Interviewer: The target is the AP complex subunit sigma from Neognathae birds.

Target sequence: MRFMLLFSRQGKLRLQKWYLATADKDKKKMVRELMQVVLARKPKMCSFLEWRDLKVVYKRYASLYFCCAIEGQDNELITLELIHRYVELLDKYFGSGLGQPEVNPKPP

Starting nanobody, numbered sequentially: QVQLQESGGGLVQAGGSLKLSCTASGLTLDTYSMGWFRQIARKKREFVASIGPLLERTNYLDSVKGRFIISRDDAKNTLYLQMNSLKPEDTAVYYCAAIDILSVTSLRKVEYYWGQGTQVTVSS

Predicted structure:
Amino acid sequence: MRFMLLFSRQGKLRLQKWYLATADKDKKKMVRELMQVVLARKPKMCSFLEWRDLKVVYKRYASLYFCCAIEGQDNELITLELIHRYVELLDKYFGSGLGQPEVNPKPP
Amino acid sequence: QVQLQESGGGLVQAGGSLKLSCTASGLTLDTYSMGWFRQIARKKREFVASIGPLLERTNYLDSVKGRFIISRDDAKNTLYLQMNSLKPEDTAVYYCAAIDILSVTSLRKVEYYWGQGTQVTVSS
Repeated sequence: MRFMLLFSRQGKLRLQKWYLATADKDKKKMVRELMQVVLARKPKMCSFLEWRDLKVVYKRYASLYFCCAIEGQDNELITLELIHRYVELLDKYFGSGLGQPEVNPKPP
Repeated sequence: QVQLQESGGGLVQAGGSLKLSCTASGLTLDTYSMGWFRQIARKKREFVASIGPLLERTNYLDSVKGRFIISRDDAKNTLYLQMNSLKPEDTAVYYCAAIDILSVTSLRKVEYYWGQGTQVTVSS
């Protein structure tokens, strides 16, 4: 995996994770271009596309797009499953699997 | 700055209903897992209910299942808790809480945002 983006339907970048060293100027250009390409696709289009020398796997959940850029030898179907499992873990984070706050809550 | 404000608490007779609201300012809720906790005097806060931002998956404390319904309206930046068939044991201060699910994934410091609390008193 080269990078992952989370962005809103309106094109607001919420998270970027880079797994390969990349100059900040190039990151900005790549993010803008890829968001534009993904957001222009119709809802019924498949979750896979080719962009530059990369494969892109994306899926929308509620208001957020999860978008992964992978190399040619990487498996798109495995990547899509990883996105879904990641979404399931994130959605369960609050109140499940984590201990109750034992922290001394400041009283109001 | 980020603030959560609860409302809708009060005094109600056993068997009655209340609906709590929690409105957020200074953030949008679209990436926040939201929940309700309650605190009986001199006890630790206990989890009541939660709802996720991506799939709206809900979880409930066993003792409130079937009586309480959590929901969210991200367009209004508001979390709700419909409390039905209230019992005296439900008497507590109810706190709204939010956690940004993106903070968990980025190795950044994980932080809950907490409301100030609203008192719910159920008389027998």

Designer: Every structure and binding outcome here is a computed prediction, not a measurement.

Interviewer: The first candidate is Leu29Asp in the binder's CDR1, where the leucine has no stable contact. Does it loosen the hold on the target?

Designer: No, the predicted hold becomes firmer, and we keep it. Asp29 forms a salt bridge with the target's Arg14. The binder's Asp30 gives up its own bridge to that arginine and settles against target Ser63, while binder Asp100 gains one. An extra acid probably suits this positively charged patch.

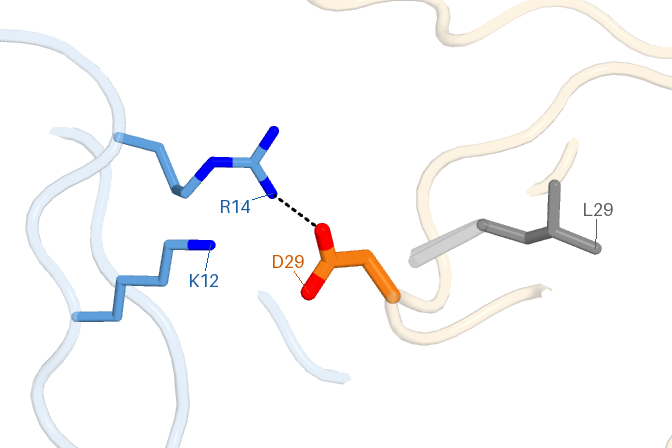
Leu29Asp is shown near Lys12 and Arg14, with the old side chain gray, the new one orange and the target's residues blue. The close-ups each come from a single predicted structure, whose polar contacts are dashed; the text follows the consensus of the predictions, so the two can differ.

Interviewer: Next come Gly52Ser in CDR2 and Tyr113Met in CDR3. The glycine grazes target Asp91, and the tyrosine has no lasting contact. Does the pair help, hurt or do nothing?

Designer: It hurts predicted binding, so we drop it. Ser52 hydrogen-bonds to Asp91, but the binder's Glu56 and Arg57 lose their backbone bonds to that residue. Met113 makes no stable contact. The serine may disturb the loop around Asp91, though neither substitution is tested alone.

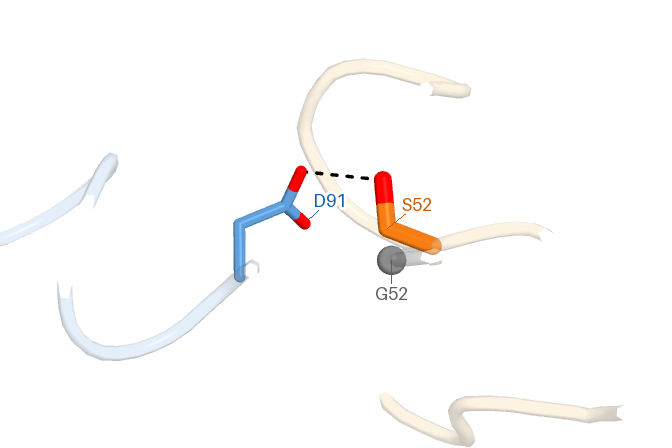
Gly52Ser is shown with the target's Asp91.

Interviewer: Now Met34Leu in CDR1 with Arg57Ser in CDR2. The methionine brushes target Phe94, while the arginine forms a salt bridge with Glu88 and a backbone bond to Asp91. True or false: these would favor binding over the best design so far.

Designer: True, as predicted, and both carry forward. Leu34 still only brushes Phe94. Ser57 keeps the backbone bond, adds another hydrogen bond to Asp91 and rests against target Lys92. The binder's Asn59 and Tyr112 gain bonds to the backbone of Lys92 and Phe94, respectively. A small, neutral side chain may fit beside Lys92 better than a long, positive one.

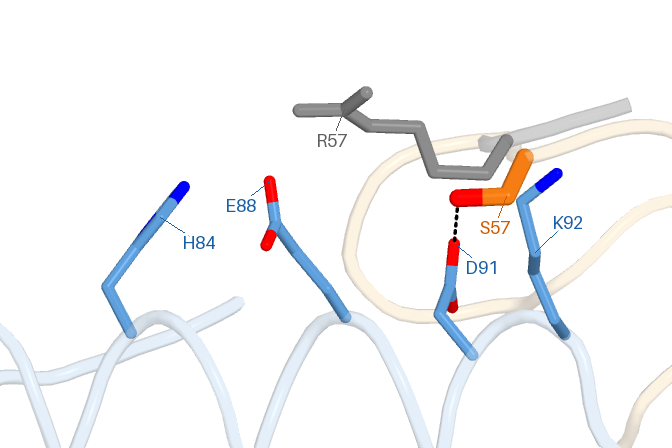
Arg57Ser is shown with the target's Glu88, Asp91 and Lys92.

Interviewer: Take Thr31Ile and Ser33Gly in CDR1, with Pro53Leu in CDR2. Thr31 skims target Arg14 and Leu64, Ser33 bonds to Tyr93's backbone and lies against Phe94, and Pro53 grazes Ala62 and Asp91. What is the consequence for binding?

Designer: Greatly reduced predicted binding, so all are discarded. The binder shifts, and although Leu53 makes a backbone bond to Asp91, Ile31 has no steady partner and binder Leu54 leaves target Phe66. Glycine also lacks the hydroxyl that could hold Tyr93's backbone. Any of the three could contribute.

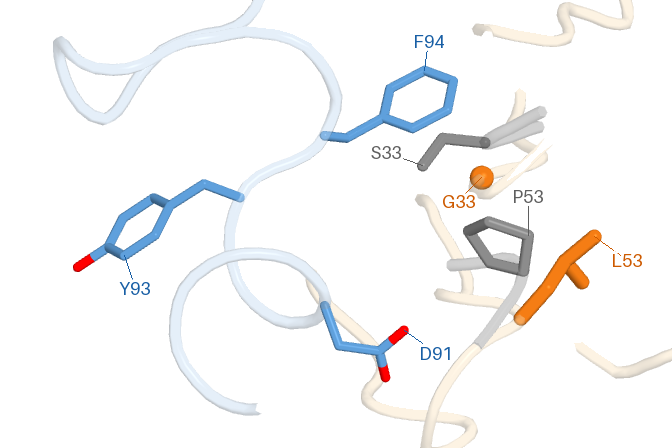
Ser33Gly and Pro53Leu are shown with the target's Asp91, Tyr93 and Phe94.

Interviewer: Another candidate combines Leu34Met, Pro53Ala and Ser57Arg. Leu34 and Pro53 touch the target only lightly, while Ser57 bonds to Asp91 and contacts Lys92. Is the hold reduced?

Designer: Yes, the modelled hold is far weaker, so we drop them. The binder shifts, and Arg57 regains its bridge to Glu88 but brings positive charge close to Lys92. Ala53 bonds to Asp91 through its backbone, while binder Ser33 and Asn59 lose their bonds to the target's backbone. Charge repulsion and a less rigid loop are both plausible causes.

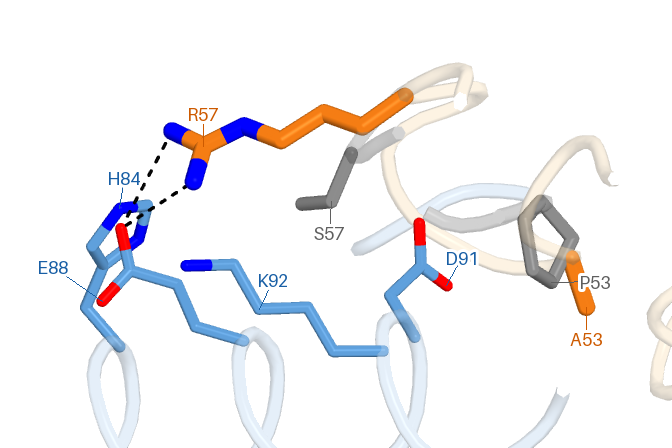
Ser57Arg and Pro53Ala are shown with the target's Glu88, Asp91 and Lys92.

Interviewer: How do you rate Leu34Ile with Ile99Pro and Tyr112Arg in CDR3? All three old residues meet target Phe94: Leu34 faintly, Ile99 by packing, and Tyr112 by packing and a bond to its backbone.

Designer: They hurt predicted binding badly and are discarded. Ile34 and Pro99 make no stable contact, and Arg112 bonds to the backbone of target Leu98 instead. The binder moves, and its framework residues Phe37 and Phe47 also leave Phe94. Together, the substitutions seem to dismantle the hydrophobic cradle around that ring.

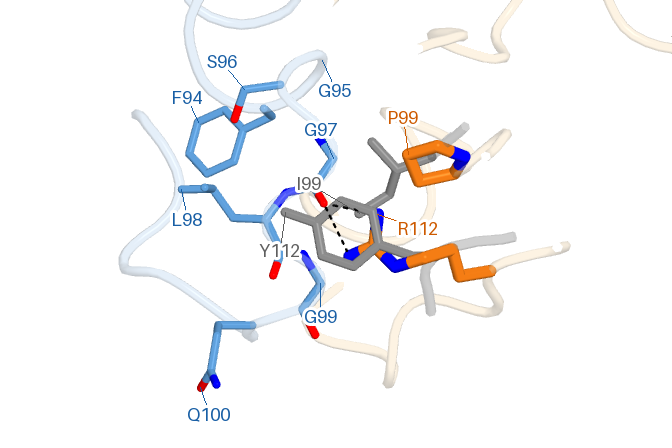
Tyr112Arg and Ile99Pro are shown along the target's loop from Phe94 to Gln100.

Interviewer: Now Leu34Met alone, at that light contact with Phe94. True or false: it would favor binding.

Designer: False; predicted binding is about the same, and leucine stays. Methionine also just brushes Phe94, and binder Thr31 picks up a hydrogen bond to target Arg14. Since either side chain serves here, the earlier gain from Met34Leu with Arg57Ser most likely comes from the serine.

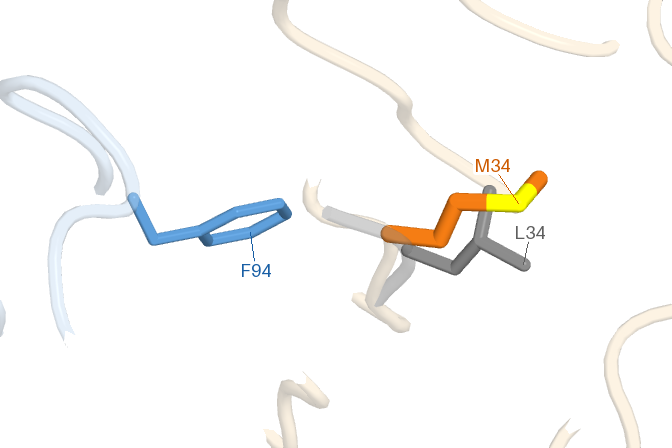
Leu34Met is shown with the target's Phe94.

Interviewer: Consider Ser106Ala, Leu107Gly and Val110Pro in CDR3. The first two positions have no stable contact, and the valine grazes target Tyr93. How would you sum up their effect?

Designer: Enhanced predicted binding, making this the best design so far. The new residues do little directly: Ala106 skims target Leu15, Gly107 has no steady partner and Pro110 grazes Tyr93. Elsewhere, binder Phe37 packs against target Leu98, and Phe47 forms a backbone-to-backbone bond with it. Glycine and proline may reshape CDR3 favorably, but no single substitution can take the credit.

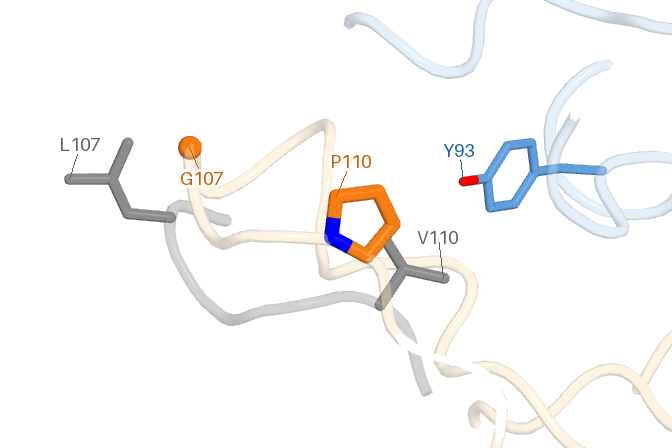
Val110Pro and Leu107Gly are shown with the target's Tyr93.

Interviewer: Pro53Lys comes by itself, replacing the proline that lightly touches target Ala62 and Asp91. Does it weaken the hold?

Designer: Yes, the predicted hold is much weaker, so proline stays. Lys53 gains a backbone bond to Asp91, but binder Ser33 loses its bond to Tyr93, and Phe47 lets go of Leu98 and Gly99. Leucine and alanine make the same new bond here in candidates that also fare poorly. I infer that proline matters by shaping CDR2.

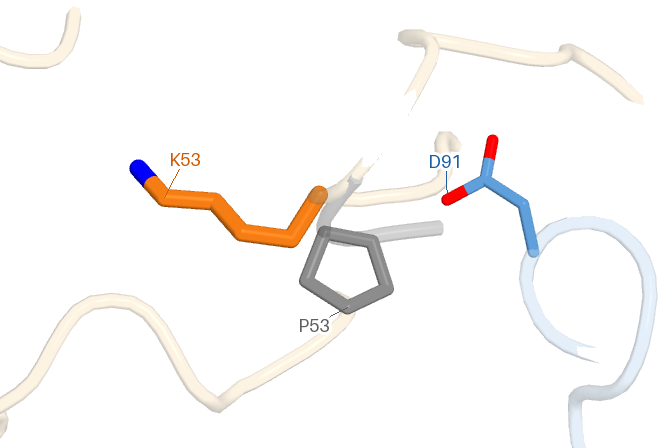
Pro53Lys is shown with the target's Asp91.

Interviewer: Rate Ser50Ala and Ser57Asp in CDR2, together with Ile101Leu in CDR3. Ser50 lies against target Phe94, Ser57 bonds to Asp91, and Ile101 contacts Leu90 and Tyr93.

Designer: They hurt severely in the prediction and are dropped. No reliable binding arrangement emerges, so there are no new contacts to read. An aspartate beside Asp91 could replace a hydrogen bond with repulsion, but the other substitutions may matter too.

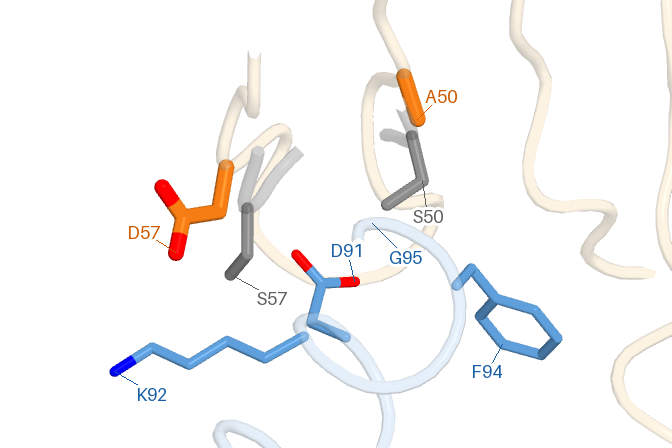
Ser57Asp and Ser50Ala are shown with the target's Asp91, Lys92 and Phe94.

Interviewer: Next is Thr31Asp with Leu55Tyr in CDR2. Thr31 now rests on target Leu64. Leu55 nestles against Tyr61, Val87 and Glu88, with a backbone bond to Asp91. True or false: this pair would favor binding.

Designer: False; it is expected to disfavor binding strongly, and we leave it behind. The binder's placement becomes uncertain. Tyrosine may not fit the leucine's niche, and aspartate would put a charge beside hydrophobic Leu64.

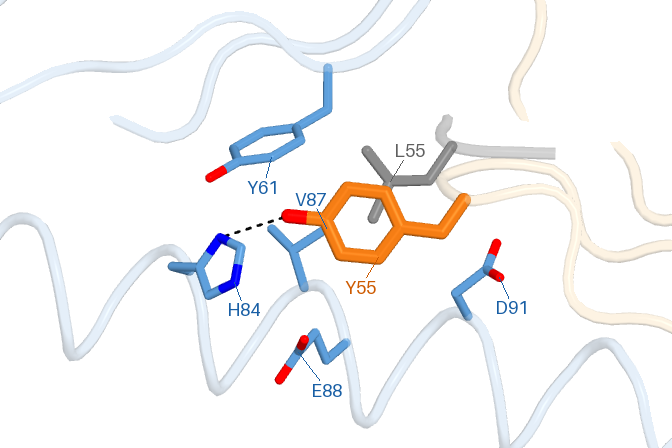
Leu55Tyr is shown with the target's Tyr61, Val87, Glu88 and Asp91.

Interviewer: What about Pro53Lys with Leu55Phe, changing both the proline near target Asp91 and the leucine against Tyr61 and Val87?

Designer: Sharply reduced predicted binding, so neither is kept. The model cannot place the binder with confidence. Pro53Lys is already damaging alone, so we learn only that phenylalanine fails to rescue it.

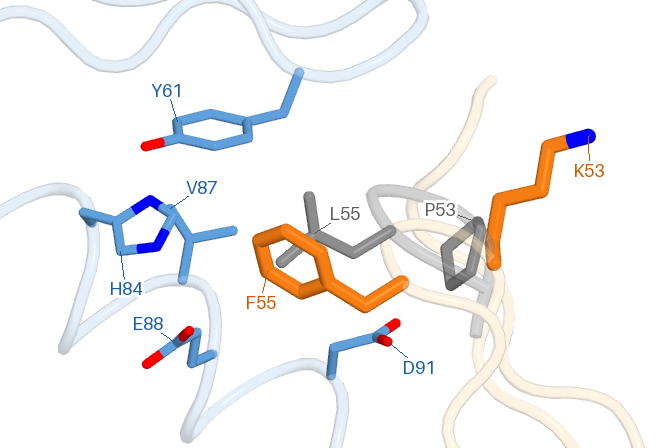
Leu55Phe and Pro53Lys are shown with the target's Tyr61, Val87 and Asp91.

Interviewer: Then Thr31Tyr with Leu54Asn in CDR2. Thr31 contacts target Leu64, while Leu54 sits against Phe66, Val87, Leu90 and Asp91, bonding to the last through its backbone. Does the hold suffer?

Designer: Yes, the computed hold drops steeply, and both are discarded. There is no trustworthy arrangement to inspect. Polar asparagine is probably a poor match for that largely hydrophobic pocket, though the bulky tyrosine could contribute.

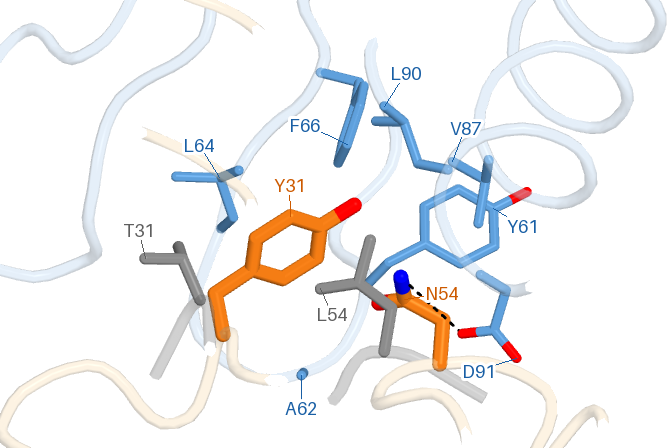
Leu54Asn and Thr31Tyr are shown with the target's Leu64, Phe66, Val87 and Leu90.

Interviewer: Leu34Arg and Leu54Tyr replace the leucine brushing target Phe94 and the one in the Phe66 pocket. Helpful, harmful or neutral?

Designer: Very harmful to predicted binding, so both leucines stay. Tyr54 keeps most pocket contacts and also reaches target Tyr61 and Leu64, but binder Phe47 loses Leu98 and Gly99. Arg34 hardly meets Phe94. The larger ring may alter how the binder sits, or arginine may disturb a position that usually points into the nanobody's core.

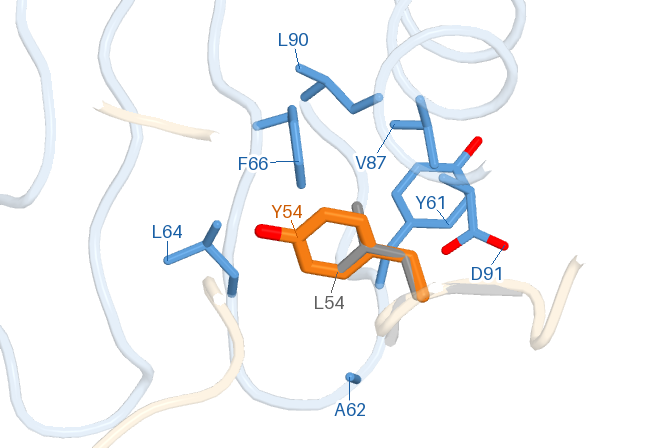
Leu54Tyr is shown with the target's Tyr61, Leu64, Phe66, Val87 and Leu90.

Interviewer: Now Thr31Ile with Leu55Asn, where the threonine contacts target Leu64 and the leucine meets Tyr61, Val87 and Glu88. True or false: these would improve binding.

Designer: False; predicted binding is far worse, and we drop them. Asn55 keeps the backbone bond to Asp91 but loses the leucine's packing. Ile31 only skims target Ser63, which binder Asp30 no longer holds. The backbone bond is probably insufficient without a fitting side chain, although the two effects cannot be separated.

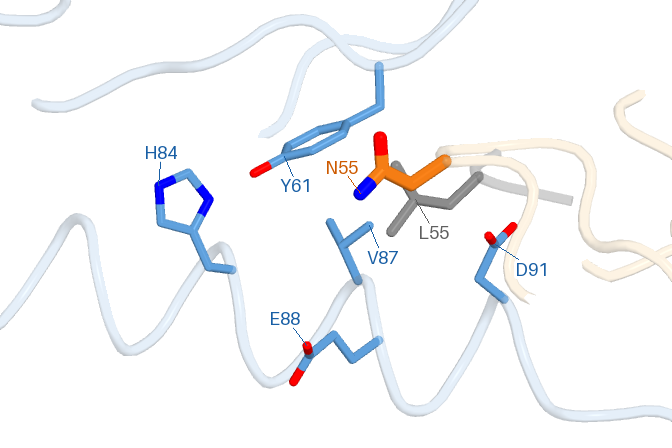
Leu55Asn is shown with the target's Tyr61, Val87, Glu88 and Asp91.

Interviewer: Take Leu54Val with Asp100Tyr and Arg108Gln in CDR3. Leu54 occupies the Phe66 pocket, Asp100 forms a salt bridge with target Arg14, and Arg108 lies near that same positive charge. What follows for binding?

Designer: Greatly reduced predicted binding, with no dependable placement, so none is kept. Valine may underfill the pocket, and tyrosine cannot form the salt bridge. Any relief from removing Arg108's charge seems too small to compensate.

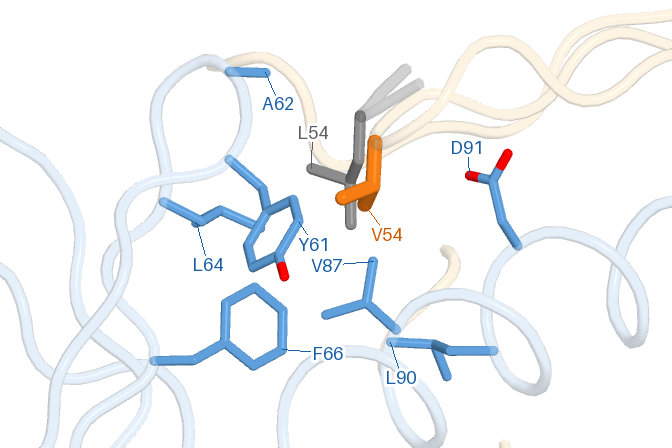
Leu54Val is shown with the target's Phe66, Val87, Leu90 and Asp91.

Interviewer: Which design is best overall?

Designer: The one carrying Leu29Asp, Met34Leu, Arg57Ser, Ser106Ala, Leu107Gly and Val110Pro. Its interface is confidently modelled, and it is predicted to bind far better than the starting nanobody.

Final sequence: QVQLQESGGGLVQAGGSLKLSCTASGLTDDTYSLGWFRQIARKKREFVASIGPLLESTNYLDSVKGRFIISRDDAKNTLYLQMNSLKPEDTAVYYCAAIDILSVTAGRKPEYYWGQGTQVTVSS

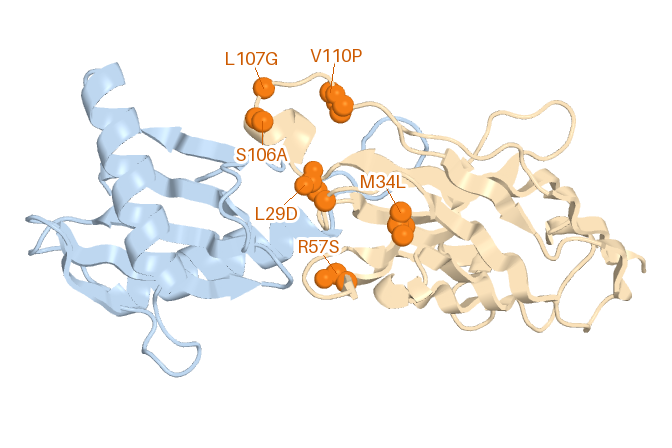
The whole final complex is shown with the target pale blue, the binder pale orange and side chains that differ from the start as orange spheres.

Interviewer: So what does this target want from a binder?

Designer: The predictions favor acids at binder positions 29 and 100, facing target Arg14, with Asp29 also reaching Lys12. In CDR2 they favor Pro53, leucines at 54 and 55 against the hydrophobic surface around target Val87, and a small polar Ser57 that joins the loop's backbone in holding Asp91. Target Phe94 suits a cradle of binder Phe37, Phe47, Ile99 and Tyr112, with Ser33 bonding to the neighboring Tyr93. The CDR3 carrying Ala106, Gly107 and Pro110 is favored as a set.

They argue against replacing Pro53, putting charge at 57, stripping the packing from Phe94, or making 54 and 55 polar or aromatic, although only the proline warning rests on a lone substitution. A new hydrogen bond to Asp91 is a poor trade when established contacts are lost with it.